The target was an L,D-transpeptidase catalytic domain-containing protein from Pseudonocardia. The site combined strand residues, including a tryptophan and a phenylalanine, with neighbouring loops that mixed polar side chains, glycines and a leucine.

Target sequence: MLIAPVAQAAPGAAGAAQPAGGSTSLVEGTPCTVTAKACVDLTSRQAWLITDGKVDGGPVPMMPGAPDQPTPVGTFHVQWKDPHHVNTLNQSMPWSVFFADGGVAFHEGSLQRYSAGCVHLTDADAQHYYETLQVGDEVQVH

The binder was an antibody Fv, with its heavy chain (HC) and light chain (LC) each numbered sequentially. All structures and binding effects described here were computed, not measured.

Starting design: VH: QVQLVQSGAEVKKPGASVKVSCKASGYTFTDYYINWVRQAPGQGLEWMGLIDPEDGDTNYAQKLQGRVTMTTDTSTSTAYMELRSLRSDDTAVYYCARVLYPRGLGYWGQGTLVTVSS VL: DIQMTQSPSSLSASVGDRVTITCKASQNIHNFLGWYQQKPGKAPKRLIYSASTLDSGVPSRFSGSGSGTEFTLTISNLQPEDFATYYCQQLFKLPKTFGQGTKLEIK

A model of the two together, with the target as the first chain:
Amino acid sequence: MLIAPVAQAAPGAAGAAQPAGGSTSLVEGTPCTVTAKACVDLTSRQAWLITDGKVDGGPVPMMPGAPDQPTPVGTFHVQWKDPHHVNTLNQSMPWSVFFADGGVAFHEGSLQRYSAGCVHLTDADAQHYYETLQVGDEVQVH
Amino acid sequence: QVQLVQSGAEVKKPGASVKVSCKASGYTFTDYYINWVRQAPGQGLEWMGLIDPEDGDTNYAQKLQGRVTMTTDTSTSTAYMELRSLRSDDTAVYYCARVLYPRGLGYWGQGTLVTVSS
Amino acid sequence: DIQMTQSPSSLSASVGDRVTITCKASQNIHNFLGWYQQKPGKAPKRLIYSASTLDSGVPSRFSGSGSGTEFTLTISNLQPEDFATYYCQQLFKLPKTFGQGTKLEIK
Repeated sequence: MLIAPVAQAAPGAAGAAQPAGGSTSLVEGTPCTVTAKACVDLTSRQAWLITDGKVDGGPVPMMPGAPDQPTPVGTFHVQWKDPHHVNTLNQSMPWSVFFADGGVAFHEGSLQRYSAGCVHLTDADAQHYYETLQVGDEVQVH
Repeated sequence: QVQLVQSGAEVKKPGASVKVSCKASGYTFTDYYINWVRQAPGQGLEWMGLIDPEDGDTNYAQKLQGRVTMTTDTSTSTAYMELRSLRSDDTAVYYCARVLYPRGLGYWGQGTLVTVSS
Repeated sequence: DIQMTQSPSSLSASVGDRVTITCKASQNIHNFLGWYQQKPGKAPKRLIYSASTLDSGVPSRFSGSGSGTEFTLTISNLQPEDFATYYCQQLFKLPKTFGQGTKLEIK
């Protein structure tokens, strides 16, 4: 009996082009445009660091929010950072890089279970993201 | 839909303990933290602590550390707050509230008046 | 602990007025700030979270603004049902401290 084809990744991962006033090129190997400094693909559960329009770190594995607590899609900017953040559920968020309203950050966390919206990374990757990303840097989530 | 229903008012003597219950319905109990907040007569709101129903982890306000225990019973979807060694200044309305991080206390119980008097 | 200071502690206003309540944090809490309304004999009701996002079912005459250490709740076109005490709460660090409250009386 025929096996049904596996559904491909969401169109949003590839369609983030911005039209007005200039060309917006995708960074090769990612769904993100050349202005990104961090790139997240929710479907493949991968993230990249981007410098000068080229991947300079990644892909690395990540775990996003559950479908009922999703990581927001869109273009964001790093708001603030804290290497030792503890949230108001008394949960540790090591190497936090906050980029979206509602306490959404990159941080060290489980890659085995969904988050409540944050982008979980391994400890080494979270530390590297923290040390590389600066306030104001563009984060794209697809 | 989401409801938090608390136990009835209590009158206690100084030195006693009180255990207030908070029965949750309308959602998956273990998916959300429960916070406890109290309000003395004519006063503002005071955060007391929180509990994760999934694993029982707690965090208490420092001034109550050592006198408060928060627990849950997942089989009955009920949270409990026990305050020991009661003093007259523990007279308050005690609220349970469900939190969705980081949005704060979106659903509240009706409150339980605890009066501590000799 | 992060101290939250509301002002004024009370005010009176007429139906149709615009009122503003402020809340100051003792340290940067970014936008981790909620506003609550409490009517006499009732539990508090969340109005606003993340400093400026209205909770579901809250009338659009309520608005929140601010970030960092200073925040405002504005009620436009004040209605009789808006008589209540209002609290801010910081949601950045434990313990989740509240402001001392602002009692709004309708003339």

In the starting model, LC His30, Phe32 and Phe92 gathered around target Trp80, while HC Tyr33 and Tyr101 lay against target Leu89. Each trial was made from, and compared with, the best design up to that point, called the parent sequence.

The first trial combined HC Y33R, HC N59Y and LC L94G, and it underperformed in silico. In the parent, HC Tyr33 had covered target Leu89 and hydrogen-bonded to Gln91, HC Asn59 had grazed target Asn90, and LC Leu94 had rested on target Thr88 and Asn90. The variant could not be placed reliably. Removing an aromatic ring and a leucine may have cost too much packing, but no single substitution could be blamed.

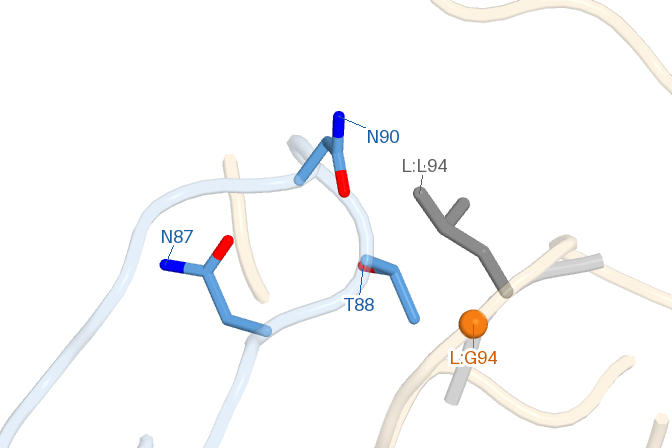
LC L94G near target Asn87, Thr88 and Asn90, with the old side chain in gray, the new one in orange and the target's residues in blue. Dashes in these pictures mark polar contacts in a single prediction; a bond that most other predictions lack is treated as absent in the text.

LC S52R was predicted to boost binding. The serine in CDR-L2 had made no lasting contact, whereas arginine formed a salt bridge with target Asp101. Its length and positive charge probably let it reach the acidic loop residue from a previously idle position. Arg52 joined the parent sequence.

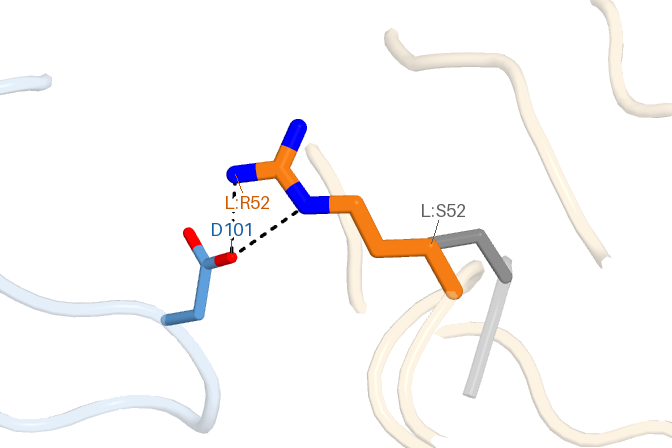
LC S52R beside target Asp101.

HC Y101F brought a large predicted loss. The CDR-H3 tyrosine had packed against target Asn87 and Leu89, and with phenylalanine there the binding geometry became uncertain. Only a hydroxyl had been removed, and it had no identified hydrogen bond, so the contacts did not explain the result.

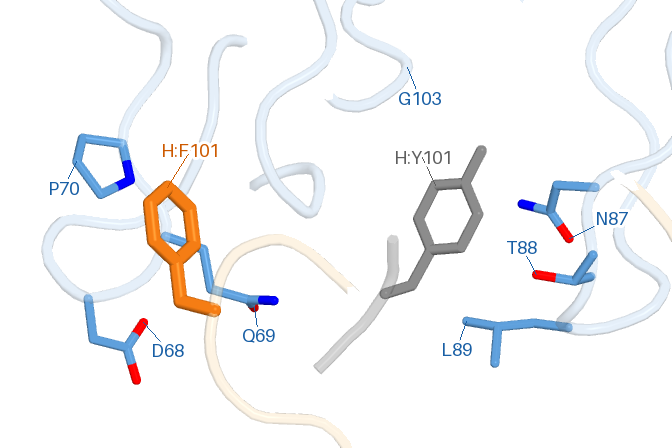
HC Y101F laid onto the parent's pose, among target Asp68, Gln69, Pro70, Asn87, Thr88, Leu89 and Gly103.

With HC L50N, LC L91Q and LC L94H together, the modelled interface deteriorated sharply. All three leucines had faced target Thr88: LC Leu94 firmly, and HC Leu50 and LC Leu91 only lightly. No dependable pose emerged for the variant. Making so much of this surface polar at once may have been costly, although the individual effects could not be separated.

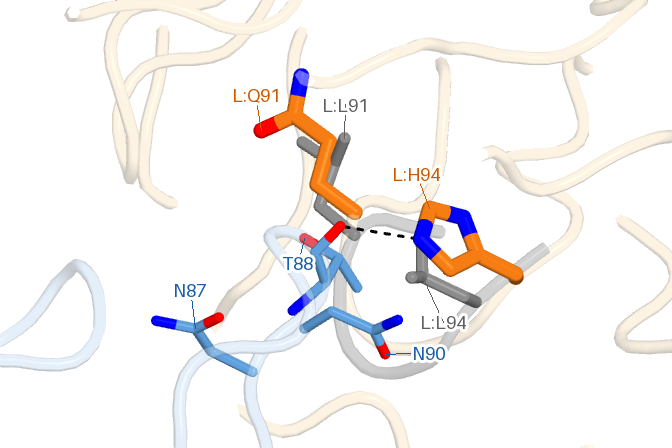
LC L94H and L91Q near target Asn87, Thr88 and Asn90.

LC L94I was predicted to diminish binding. Isoleucine kept the contact with target Thr88 but lost the one with Asn90, and new packing between LC Ser50 and target Asp101 did not compensate. Leucine and isoleucine are similarly hydrophobic, so shape was the likely cause: leucine branches farther from the backbone, which may have helped it span both residues.

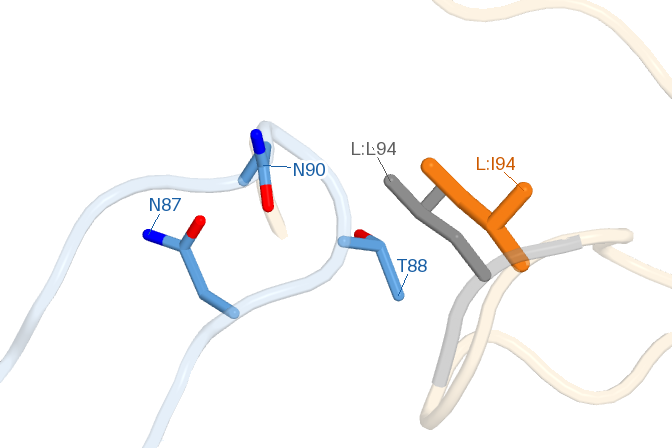
LC L94I with target Asn87, Thr88 and Asn90.

LC L91D produced a large predicted gain. Where leucine had only brushed target Thr88, aspartate packed against it and hydrogen-bonded to it through both side chain and backbone. A short carboxylate is a good acceptor for a threonine hydroxyl, which plausibly explained the fit. Elsewhere, HC Tyr101 gained a backbone hydrogen bond to target Gln69, while LC Lys96 came away from Thr88. Asp91 was carried forward alongside Arg52.

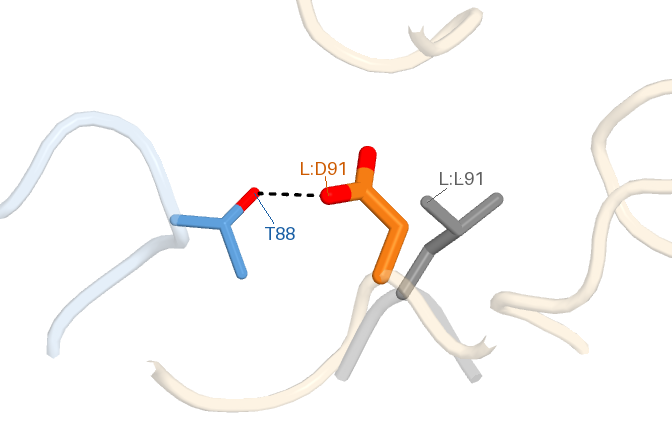
LC L91D next to target Thr88.

The combination of HC Y101L, LC H30R and LC F92Y underperformed badly in silico. HC Tyr101 had engaged target Gln69, Asn87 and Leu89, LC His30 had leaned on target Trp80, and LC Phe92 had contacted both Trp80 and His85. The variant had no trustworthy placement. Two separate patches had been altered together, leaving it unclear which mattered more.

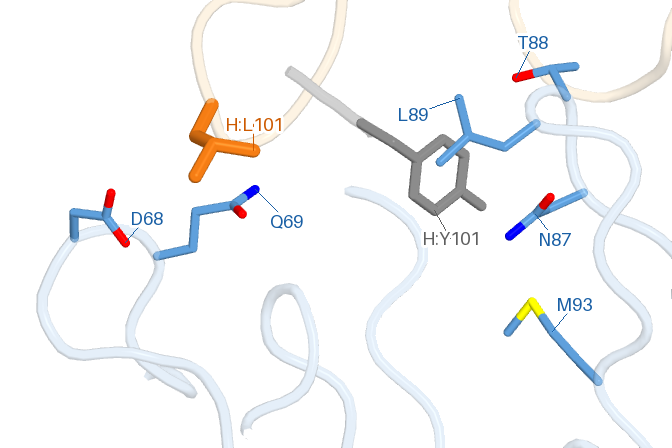
HC Y101L superimposed on the parent's pose, with target Asp68, Gln69, Asn87, Thr88, Leu89 and Met93.

HC R103P gave a predicted loss. The arginine had hardly reached target Asp68, and the proline did pack against target Gly102, but the pose shifted. HC Leu100 lost its contact with target Gln69, and HC Tyr101 lost both its hydrogen bond to Gln69 and its packing on Asn87. Proline restricts the backbone, so it may have reshaped CDR-H3 at its neighbours' expense.

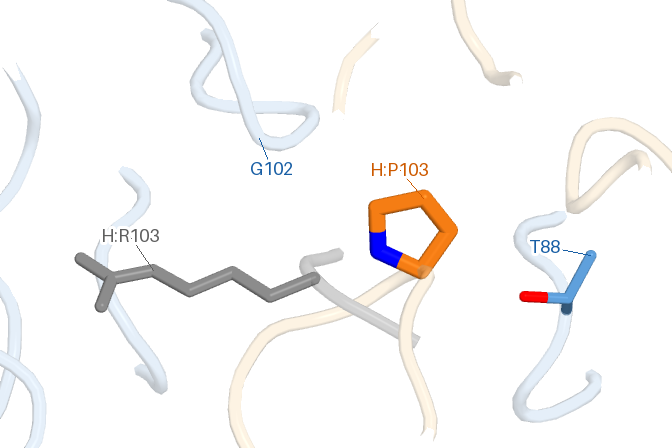
HC R103P near target Thr88 and Gly102, with the old binder laid onto the new pose.

The modelled interface deteriorated markedly with HC L100S, LC D91L and LC F92Y. The small HC Ser100 lost leucine's contact with target Gln69, and the hydrogen bond from HC Tyr101 to that residue vanished too. LC Leu91 gave up aspartate's hydrogen bonds to target Thr88, though LC Lys96 returned to pack there. LC Tyr92 still met target Trp80 and His85. Undoing L91D probably contributed heavily, given its earlier effect alone.

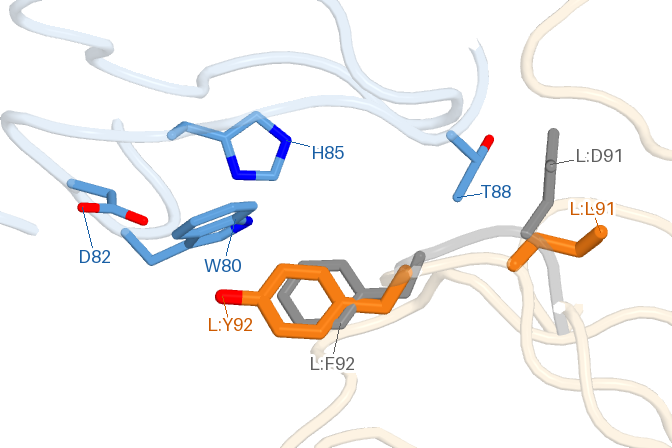
LC F92Y and D91L with target Trp80, Asp82, His85 and Thr88.

HC Y32Q, LC R52I and LC L94P were together predicted to diminish binding substantially. HC position 32 merely traded a glancing contact with target Asp68 for one with Gln69. The uncharged LC Ile52 could not keep the salt bridge to target Asp101, and LC Asn31 stopped packing there as well. LC Pro94, like isoleucine before it, reached target Thr88 but not Asn90. A new hydrogen bond from LC Lys96 to Thr88 was apparently too little to offset these losses.

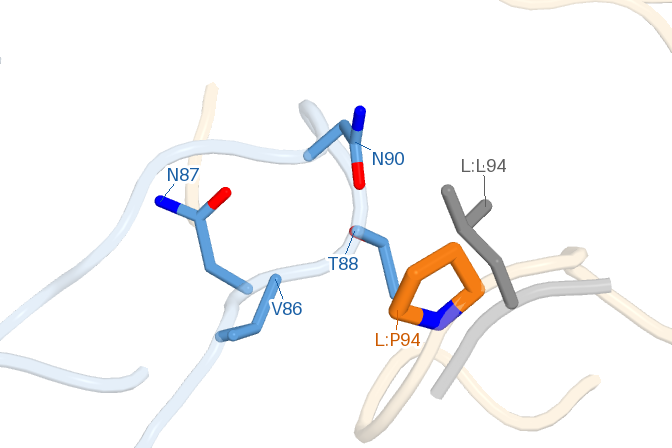
LC L94P near target Val86, Asn87, Thr88 and Asn90.

HC Y33Q, HC L100K and HC Y101F together outperformed the parent in silico. HC Gln33 gave up tyrosine's hydrogen bond to target Gln91 but bonded to the backbone of Leu89 while still packing against that residue. HC Lys100 kept leucine's contact with target Gln69 and added a hydrogen bond, as suits a long side chain with a donor at its tip. HC Phe101 moved from target Asn87 and Leu89 to Gln69 and Ala116, losing its backbone hydrogen bond. Elsewhere, LC Lys96 regained target Thr88, while packing lapsed between HC Pro102 and target Gly102 and between LC Asn31 and target Asp101.

Y101F had fared very poorly alone, in a parent that also lacked LC Asp91, so its effect may have depended on its surroundings. None of the three substitutions could be credited individually, and all were carried forward.

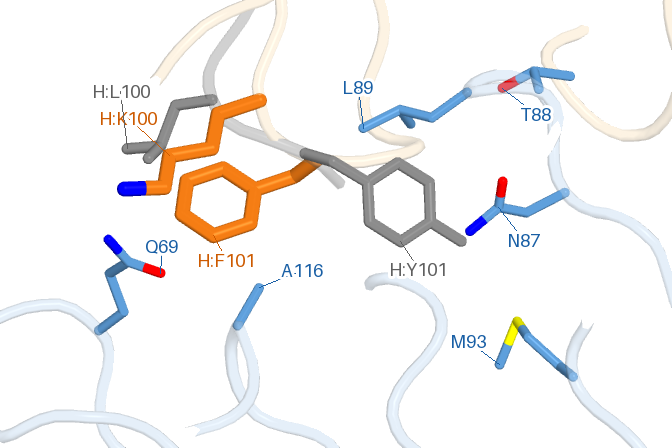
HC Y101F and L100K among target Gln69, Asn87, Thr88, Leu89, Met93 and Ala116.

LC D91T led to a steep predicted loss. Threonine retained the backbone hydrogen bond to target Thr88 but lost the side-chain bond and the packing. The pose moved, taking HC Phe101 from target Gln69 to Leu89, and restored contacts at target Asp101 and Gly102 did not make up the difference. Polarity alone was evidently insufficient at this position, and aspartate's geometry or charge seemed to matter.

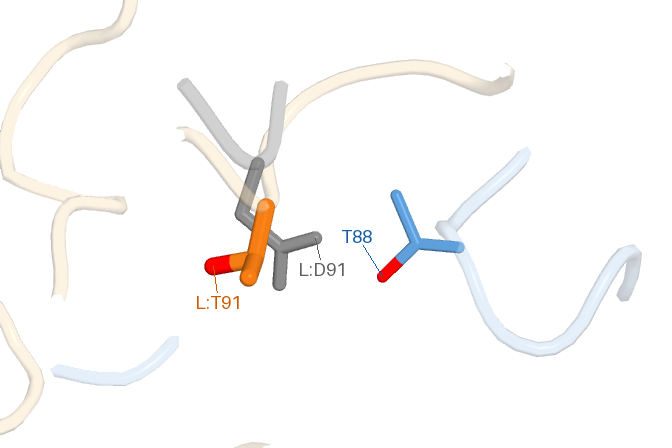
LC D91T beside target Thr88.

HC Q33F, HC P53A and HC V99D underperformed in silico. HC Phe33 still packed against target Leu89 but had no polar group to bond with its backbone. HC Asp99 kept valine's contact with that leucine, putting a charge beside a hydrophobic side chain, while HC position 53 stayed out of contact. HC Phe101 swung from target Gln69 and Ala116 back to Asn87 and Leu89, and HC Pro102 regained target Gly102. The lost bond and the added charge were both plausible causes.

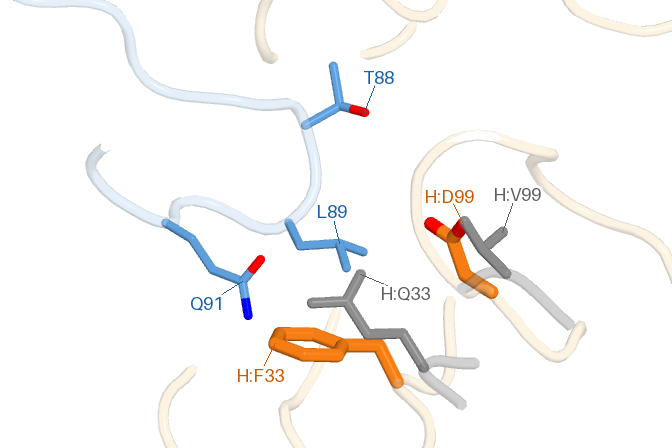
HC Q33F and V99D near target Thr88, Leu89 and Gln91.

HC D57N was predicted to weaken binding. The CDR-H2 aspartate had only skimmed target Asn90, and asparagine made no stable contact, yet the pose changed. HC Val99 left target Leu89, HC Phe101 exchanged target Ala116 for Pro70, and LC Asp91 lost its side-chain hydrogen bond to target Thr88. Those losses fitted the outcome, but the local contacts did not show why removing a peripheral charge caused them.

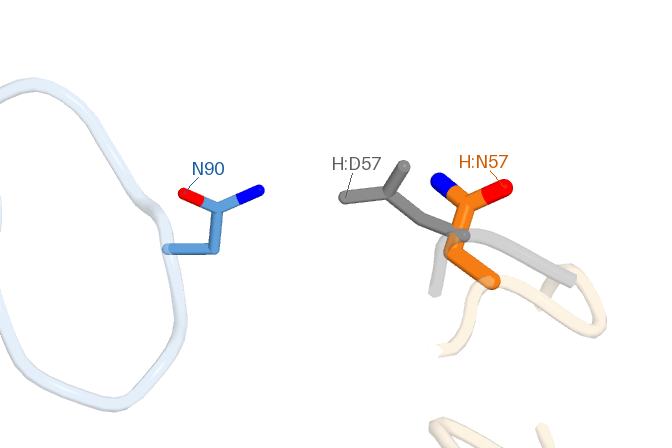
HC D57N near target Asn90.

The best design overall carried HC Y33Q, L100K and Y101F with LC S52R and L91D. It outperformed the starting design in silico by a wide margin, and its interface was modelled with confidence.

Final design: VH: QVQLVQSGAEVKKPGASVKVSCKASGYTFTDYQINWVRQAPGQGLEWMGLIDPEDGDTNYAQKLQGRVTMTTDTSTSTAYMELRSLRSDDTAVYYCARVKFPRGLGYWGQGTLVTVSS VL: DIQMTQSPSSLSASVGDRVTITCKASQNIHNFLGWYQQKPGKAPKRLIYSARTLDSGVPSRFSGSGSGTEFTLTISNLQPEDFATYYCQQDFKLPKTFGQGTKLEIK

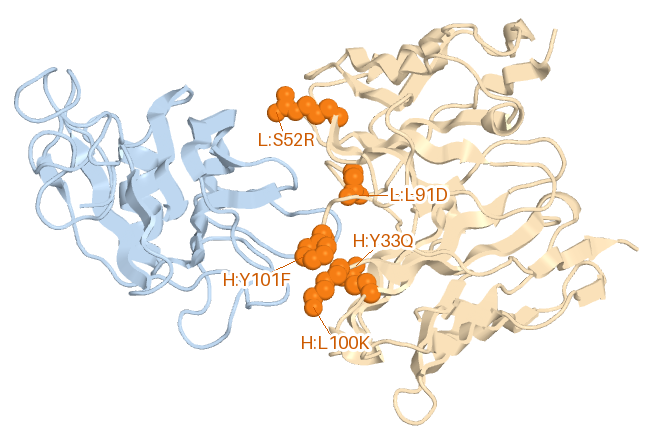
The final complex, with the target in pale blue, the binder in pale orange and the side chains that differ from the start as orange spheres.

Against this target, the predictions favored close engagement of the loop carrying Thr88, Leu89 and Asn90. That meant aspartate at LC 91 to hydrogen-bond with Thr88 and leucine at LC 94 to span Thr88 and Asn90. Target Leu89 was met by HC Val99 and Pro102, and by a glutamine at HC 33 that could also bond to its backbone. On either side, the models favored arginine at LC 52 for target Asp101 and, as a set with HC Gln33, lysine at HC 100 and phenylalanine at HC 101 for target Gln69 and Ala116. The rings of LC His30, Phe32 and Phe92 around target Trp80 remained in the final interface, although none was tested alone.

The predictions argued against leucine or threonine at LC 91, isoleucine at LC 94, proline at HC 103, asparagine at HC 57, and phenylalanine at HC 101 without the accompanying changes. They also favored caution at lightly touching positions, where a substitution could shift the pose and cost contacts elsewhere.